A tryptophan near the target's N-terminus stood out in the binding site, surrounded by nonpolar side chains from a 71-residue, three-helix minibinder. The target was a DUF3592 domain-containing protein from Pseudomonas. All structures and binding changes described here came from computation, and none was measured.

Target sequence: MSDAWKIIGFLLVAAASIYYARVHTEIEQDWPRTQAVVTGMKVTSSKDRRDRREYTATLLYSYEANGTHHSAVNLSTPFSRESSAEDAARRYPVGTKLEIAYDPERPDRSHVVQPGFSSAIQL

Starting binder: SREYYEYQALLELREISKDALDLIERLLEEGVPAPPEAEELKRELEDFIDALSPERFAKVVKAAIKLMKAA

Predicted complex (target, then binder):
């Protein structure tokens, strides 16, 4: 049996161990949360570093923070198939309300946070 | 927030997973004998790469451990 399979397995386990240690030792900043409204959605394609097509859903949303109105763009995780990106986009039609977290010192900086989606970062 | 750092970490794991998948595919193309656990790991990597989540990566890790034991 080739040792190459063992090496691949070991690298993935090592990556998991490093990932777990970094995620659980990071000092988490408790950003305030607010409700945002989807203002736009579009599926786009690009090529990865291996010249393979990948697809993202671009989500536009707006929210109010600290008495001011903000607009922001968030990209989904990349998908290997266009249908997967289109399925993700269909979950967030224009007008959909979603939870976001914003940086209290820079309220124009934000990201999408969904209860029940904290472990699944698909738009 | 913790969700933001988890998301960034999953993107890093995606790139590592793509590298691992490339290596698996290269070994298969070269005719290296593959245990069934290699095909399982290949599927779990593809699933994780297509839709990131800690749950899907946990399945990748479980398959990787099975492969190490079998190989």
């Amino acid at each position: 049996m080739s040792d190459a399979w063992k090496i691949i397995g070991f690298l993935l386990v090592a990556a998991a161990s490093i990932y777990y240690a970094r995620v659980h030792t990071e000092i988490e900043q408790d950003w305030p949360r607010t409700q945002a409204v989807v203002t736009g959605m579009k599926v786009t394609s690009s090529k990865d570093r291996r010249d393979r097509r990948e697809y993202t859903a671009t989500l536009l949303y707006s929210y109010e923070a600290n008495g001011t109105h903000h607009s922001a763009v968030n990209l989904s995780t990349p998908f290997s198939r266009e249908s997967s990106a289109e399925d993700a986009a269909r979950r967030y039609p224009v007008g959909t309300k979603l939870e976001i977290a914003y940086d209290p010192e820079r309220p124009d900086r934000s990201h999408v946070v969904q209860p029940g989606f904290s472990s699944a970062i698909q738009l | 927030s913790r969700e933001y750092y988890e998301y960034q970490a999953l993107l890093e794991l995606r790139e590592i997973s793509k590298d691992a998948l490339d290596l698996i595919e290269r070994l298969l193309e070269e005719g290296v004998p593959a245990p069934p656990e290699a095909e399982e790991l290949k599927r779990e990597l593809e699933d994780f790469i297509d839709a990131l989540s800690p749950e899907r990566f946990a399945k990748v890790v479980k398959a990787a451990i099975k492969l190490m034991k079998a190989a």

That tryptophan, target Trp5, shared a helix with Leu12 and Tyr19. The site also took in the target's Thr77–Arg81 loop and its charged patch of Asp48, Arg50, Arg52 and Glu54. Each binder mutant was built on, and compared with, the incumbent, the best design so far.

The predicted grip of the Ser17→Ala, Leu52→Ile mutant was tighter than before, and it became the incumbent. Position 17 had no lasting target contact in either form, and both side chains at 52 rested on target Thr77. Nearby, binder Asp50 gained a backbone hydrogen bond with target Ser80, suggesting a better-seated loop, though neither substitution could be credited alone.

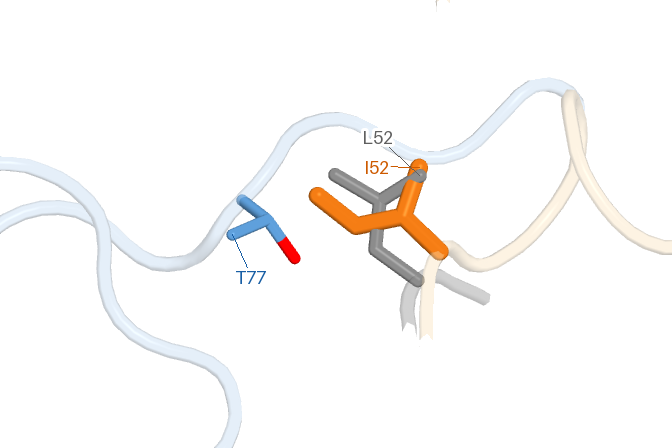
Leu52→Ile beside target Thr77, with the old side chain gray, the new one orange and the target blue. These views use one predicted model apiece and draw its polar contacts as dashes; the description keeps to bonds found in a majority of the models.

With Tyr7→Leu and Ala64→Ile in the binder, affinity was predicted to fall sharply, so the incumbent stayed. Tyr7 had lain against target Pro115 and Gly116, and Ala64 against target Gly9 and Leu12. The mutant could not be placed reliably. Branched isoleucine may have been too bulky where the two helices met.

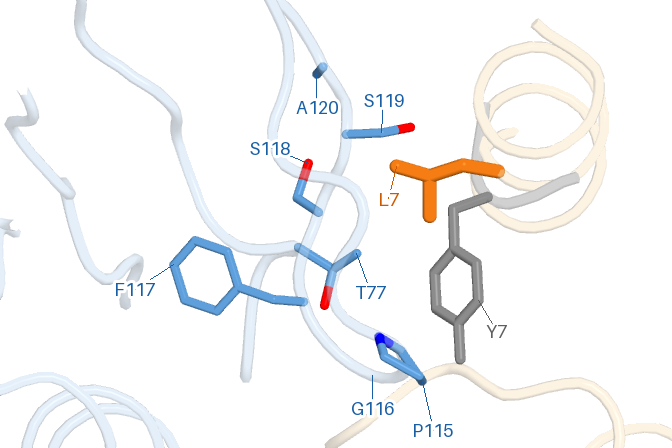
Tyr7→Leu near target Thr77, Pro115 and Gly116.

Scored Ala34→Ser with Arg43→Lys. Predicted verdict: neutral, and neither was kept. Serine touched target Trp5 as alanine had, so a small hydroxyl seemed tolerable there. Position 43 kept its positive charge and still made no steady contact.

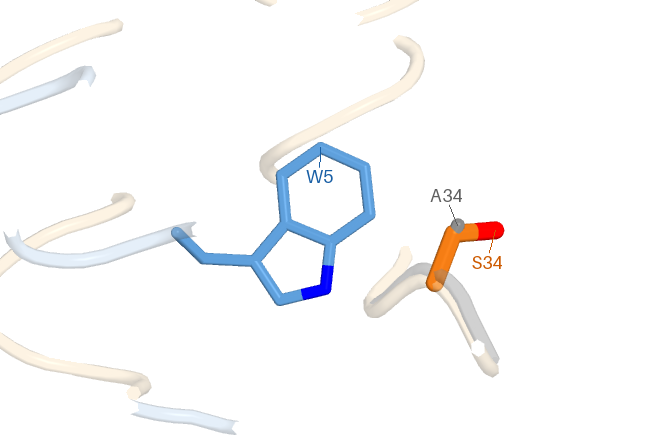
Ala34→Ser beside target Trp5.

Engineered into the incumbent, Leu27→Ala, Ile49→His and Ala51→Ile loosened modelled binding and were dropped. Ala27 still reached target Trp5 but no longer Ala4. Position 49 traded a backbone hydrogen bond to target Ser80 for glancing contact. These losses perhaps outweighed Ile51 reaching target Ser84 as well as Phe79.

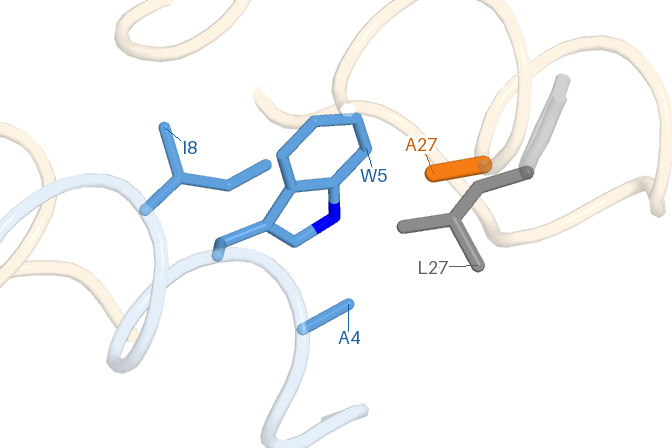
Leu27→Ala with target Ala4, Trp5 and Ile8.

The Leu13→Ile, Ile24→Val, Leu27→Glu mutant had a tighter computed grip and took over as incumbent. Each position kept its target partners: Ala15 and Tyr19 for 13, Trp5 and Ile8 for 24, Ala4 and Trp5 for 27. Glutamate can pack through its methylenes while leaving its charge in water, but the contacts did not clearly explain the gain.

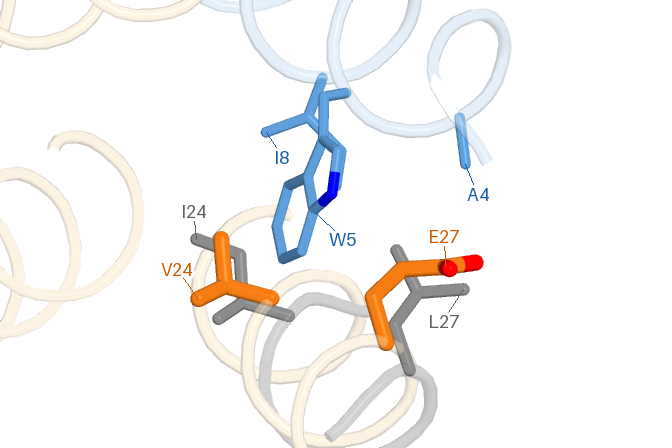
Leu27→Glu and Ile24→Val with target Ala4, Trp5 and Ile8.

When the binder carried Tyr7→Phe, Val24→Ile and Ile52→Leu, its expected affinity fell steeply, and the incumbent stood. Lacking the hydroxyl, ring 7 left target Thr77, Pro115 and Gly116 for Ser118. The two reversions kept their partners, but binder Asp50 lost its backbone pairing with target Ser80. Either the displaced ring or the altered loop could have been responsible.

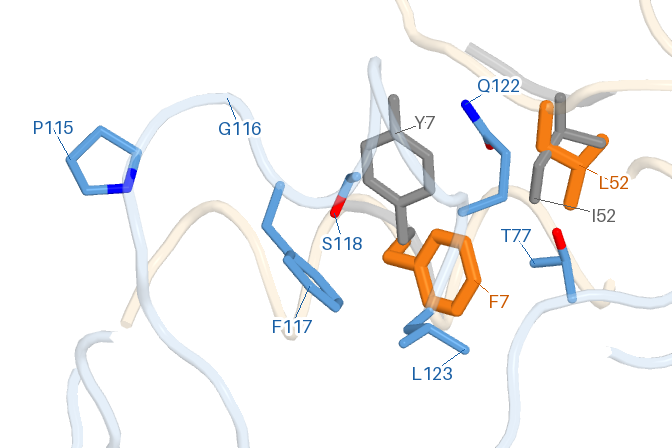
Tyr7→Phe and Ile52→Leu with target Thr77, Pro115, Gly116 and Ser118.

Scored Glu6→Ser with Asp19→Thr. Predicted verdict: gain, and both were carried forward. Glu6 had leaned on target Val23, whereas serine only grazed it and target Tyr19. Thr19 replaced a salt bridge to target Arg50 with a hydrogen bond. Removing a charge from beside a nonpolar surface may have helped.

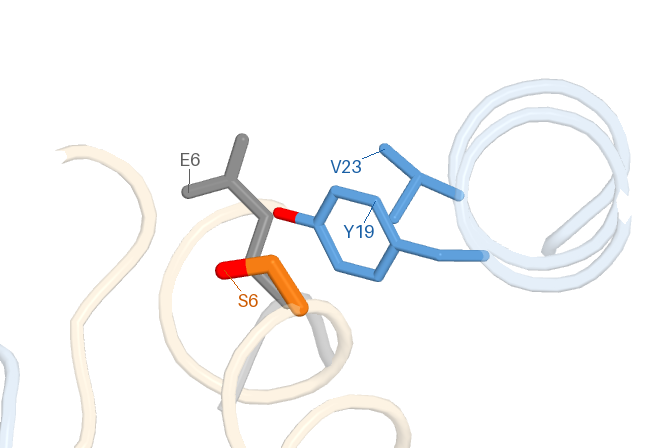
Glu6→Ser near target Tyr19 and Val23.

Introduced together, Ile13→Leu and Arg14→Glu weakened predicted binding and were discarded. Arg14 had formed a salt bridge with target Glu54, lain on target Pro78 and hydrogen-bonded to target Ser80. Glutamate held none of these, plausibly repelled by Glu54. The binder adopted a different pose, with Leu13 meeting target Tyr19 and Ile121 instead of Ala15 and Tyr19.

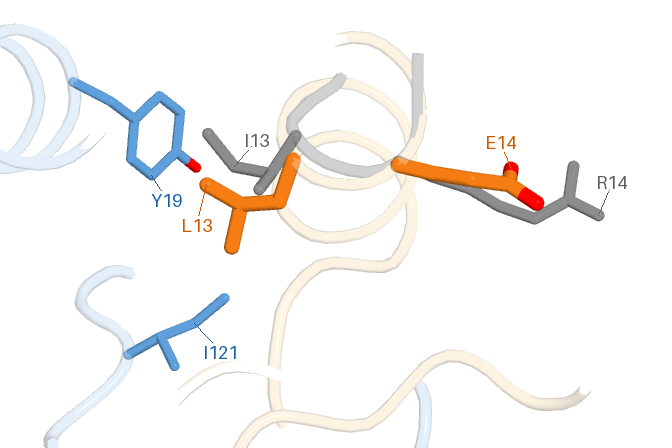
Ile13→Leu and Arg14→Glu with target Tyr19 and Ile121, the old binder overlaid on the new pose.

The modelled grip of the Arg2→Lys, Ile13→Leu, Glu44→Lys mutant was looser, and it was set aside. Position 2 remained peripheral, 13 kept target Ala15 and Tyr19, and 44 stayed off the interface. The pose shifted, however, and binder Tyr7 lost target Pro115 and Gly116, suggesting an indirect cost.

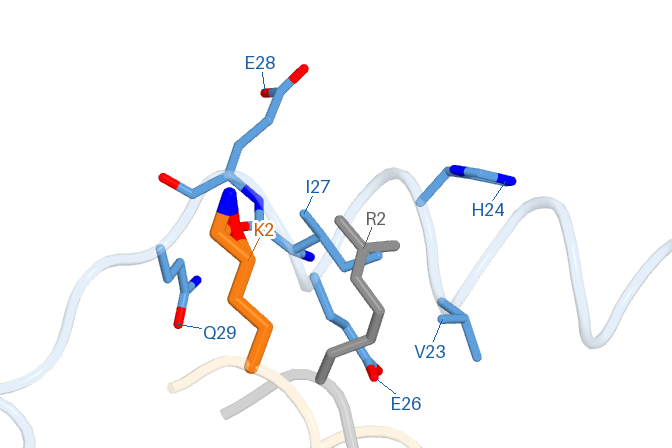
Arg2→Lys near target Val23, Glu26, Glu28 and Gln29.

With Arg14→Asn, Pro35→Ile and Leu45→Ser, predicted affinity dropped far below the incumbent's, and none was retained. No dependable pose emerged. Neutral asparagine could not replace the salt bridge to target Glu54, isoleucine lacked proline's rigid ring beside target Trp5, and serine offered little cover for target Leu12. Any of these might have contributed.

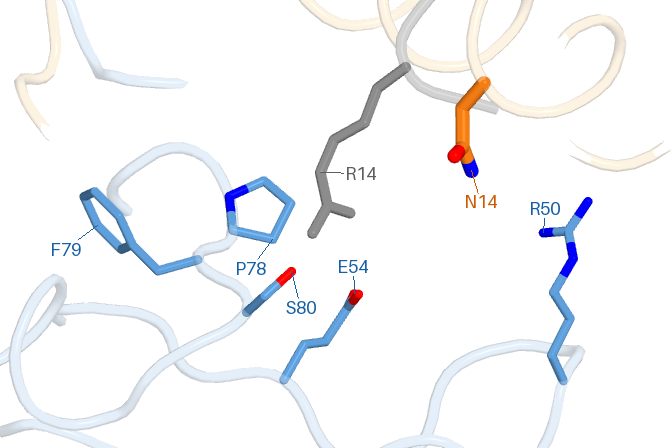
Arg14→Asn with target Glu54, Pro78 and Ser80, the mutant overlaid on the earlier pose.

Scored Ala9→Leu with Ala51→Glu. Computed verdict: gain, giving a new incumbent. Ala9 had touched only target Tyr19, while leucine also reached target Arg22, although that arginine lost its salt bridge to binder Glu12. Position 51 stayed against target Phe79. Extra nonpolar burial at 9 was a plausible cause, but was not isolated.

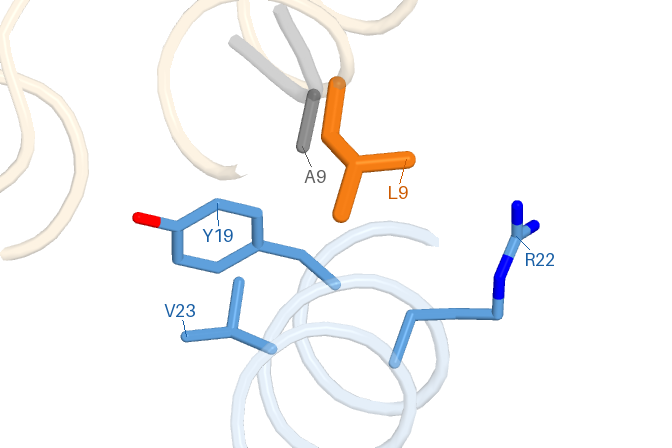
Ala9→Leu with target Tyr19, Arg22 and Val23.

Built into that incumbent, Leu23→Arg, Leu41→Met and Phe57→Leu greatly loosened predicted binding and were rejected. Their target partners were unchanged: Ile8 for 23, Leu12 for 41, and Ala16 and Tyr19 for 57. The fit probably suffered, with a charge now beside a hydrophobic residue and a smaller side chain replacing a flat ring.

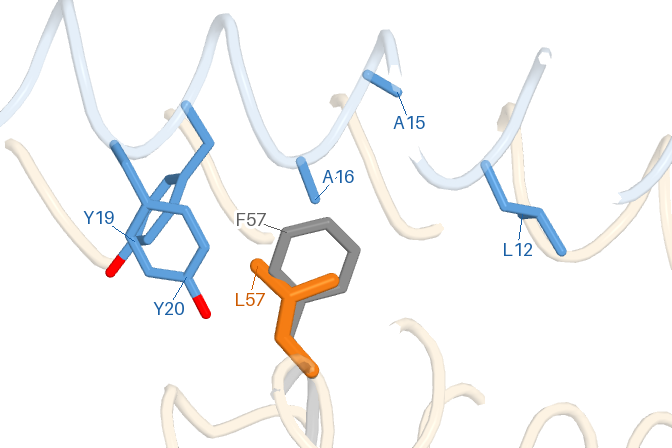
Phe57→Leu with target Ala16, Tyr19 and Tyr20.

The Ala20→Phe, Ile52→His, Pro54→Val mutant's predicted grip was far looser, leaving the incumbent in place. Phe20 spread from target Leu12 onto Leu11 and Ala15. His52 left target Thr77 to hydrogen-bond with target Tyr19, which position 54 no longer brushed. Despite touching more, the large phenylalanine may have wedged the helices apart.

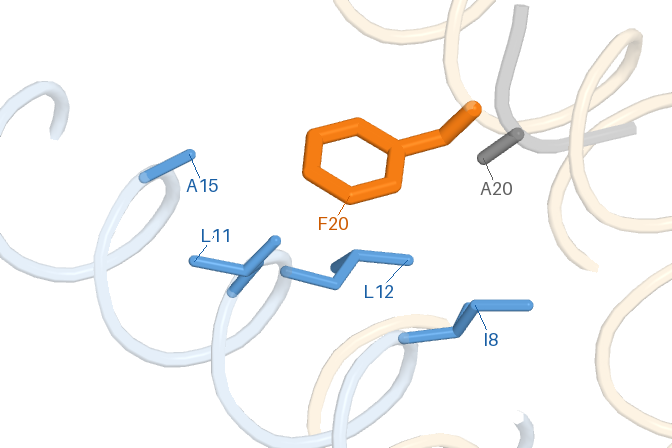
Ala20→Phe among target Ile8, Leu11, Leu12 and Ala15.

Once the binder carried Phe57→Tyr and Leu67→Arg, its computed affinity fell heavily, and the pair was abandoned. Tyr57 hydrogen-bonded to the target backbone at Leu12 and Ala16 but lost the packing against target Tyr19. Arg67 remained on target Trp5, while binder Leu28 and Pro35 came away from it. Both substitutions put polar groups into greasy surroundings, where shedding water was probably costly.

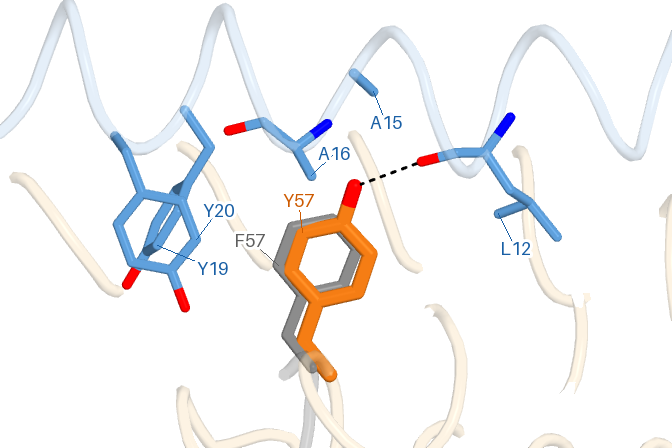
Phe57→Tyr with target Leu12, Ala16 and Tyr19.

Scored Arg14→Met with Ala71→Leu. Predicted verdict: a large loss, incumbent unchanged. Methionine preserved the contact with target Pro78 but not the salt bridge to target Glu54. Leu71 settled against target Met1, Trp5 and Lys6, where alanine had hardly reached. The missing charge seemed the likelier cause, though crowding at the terminus remained possible.

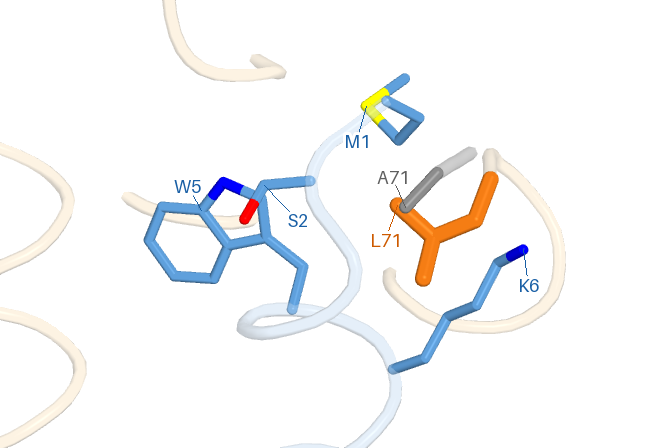
Ala71→Leu near target Met1, Trp5 and Lys6.

Added to the incumbent, Glu27→Asp and Ile65→Met loosened computed binding and were not kept. One methylene shorter, aspartate held target Trp5 but lost Ala4, as alanine had earlier. Both residues at 65 merely skimmed target Val13, so reduced reach at 27 was the simpler inference.

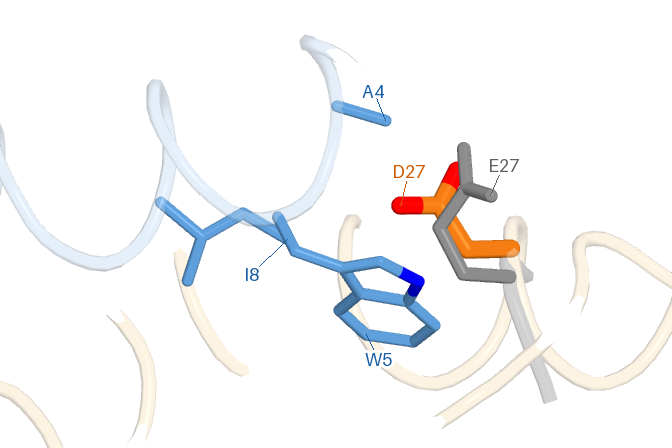
Glu27→Asp with target Ala4, Trp5 and Ile8.

The expected grip of the Leu10→Pro, Asp22→Pro, Ile65→Val mutant was much looser, and it went no further. Position 10 moved from target Tyr19 to Ile121, Pro22 forfeited salt bridges to target Arg50 and Arg52, and 65 remained marginal. Having no backbone amide hydrogen, the prolines probably also distorted the binder's first helix.

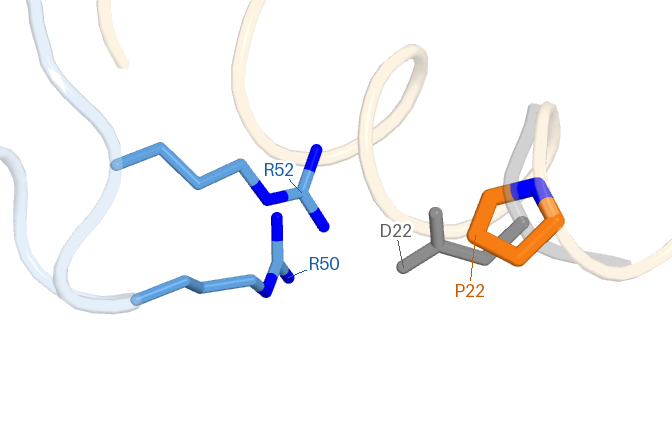
Asp22→Pro near target Arg50 and Arg52.

With Arg2→Glu and Phe57→Ile in place, affinity was predicted to fall sharply, and neither was adopted. Position 2 exchanged packing on target Val23 for a backbone hydrogen bond to target Glu28. Ile57 scarcely reached target Ala16 and Tyr19, and binder Val61 also lost that alanine. Isoleucine apparently could not fill the ring's space.

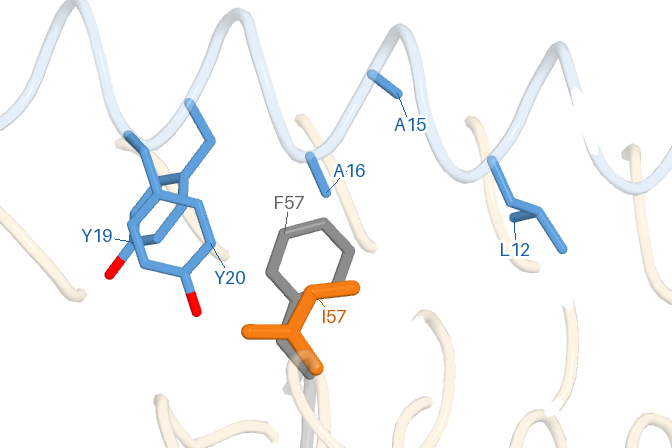
Phe57→Ile with target Ala16, Tyr19 and Tyr20.

The best design overall was the incumbent established by Ala9→Leu and Ala51→Glu. It also carried Glu6→Ser, Leu13→Ile, Ser17→Ala, Asp19→Thr, Ile24→Val, Leu27→Glu and Leu52→Ile. Its interface was modelled with confidence, and its predicted binding was far better than the starting binder's.

Final sequence: SREYYSYQLLLEIREIAKTALDLVERELEEGVPAPPEAEELKRELEDFIDEISPERFAKVVKAAIKLMKAA

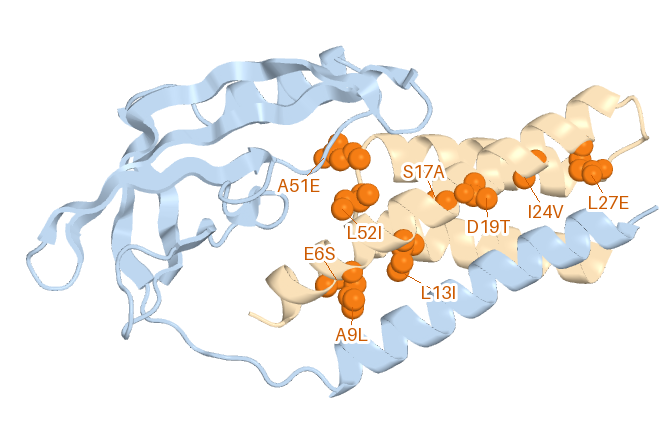
The final complex, with the target pale blue, the binder pale orange and side chains that differ from the start as orange spheres.

Along the target helix, the predictions favored a closely fitted, largely nonpolar face. Binder Val24, Leu28, Pro35 and Leu67 enclosed target Trp5, with Glu27 long enough to reach target Ala4 too. Small Ala20 and Ala64 joined Leu41 and Leu45 around target Leu12. Binder Leu9, Leu10, Ile13 and Phe57 covered target Tyr19, and every mutant replacing that phenylalanine fared far worse.

Beyond the helix, they favored matched charges: binder Arg14 and Lys18 against target Glu54, and binder Asp22 against target Arg50 and Arg52. They also preferred binder Tyr7 on target Pro115 and Gly116, binder Ile52 on target Thr77, and binder Asp50 bonded to target Ser80 and Arg81.

The predictions argued against removing the positive charge at 14, enlarging 20 or 64, shortening 27, placing arginine at 23 or 67, and putting proline within the first helix. Because every mutant combined substitutions, each of these single-position preferences remained an inference.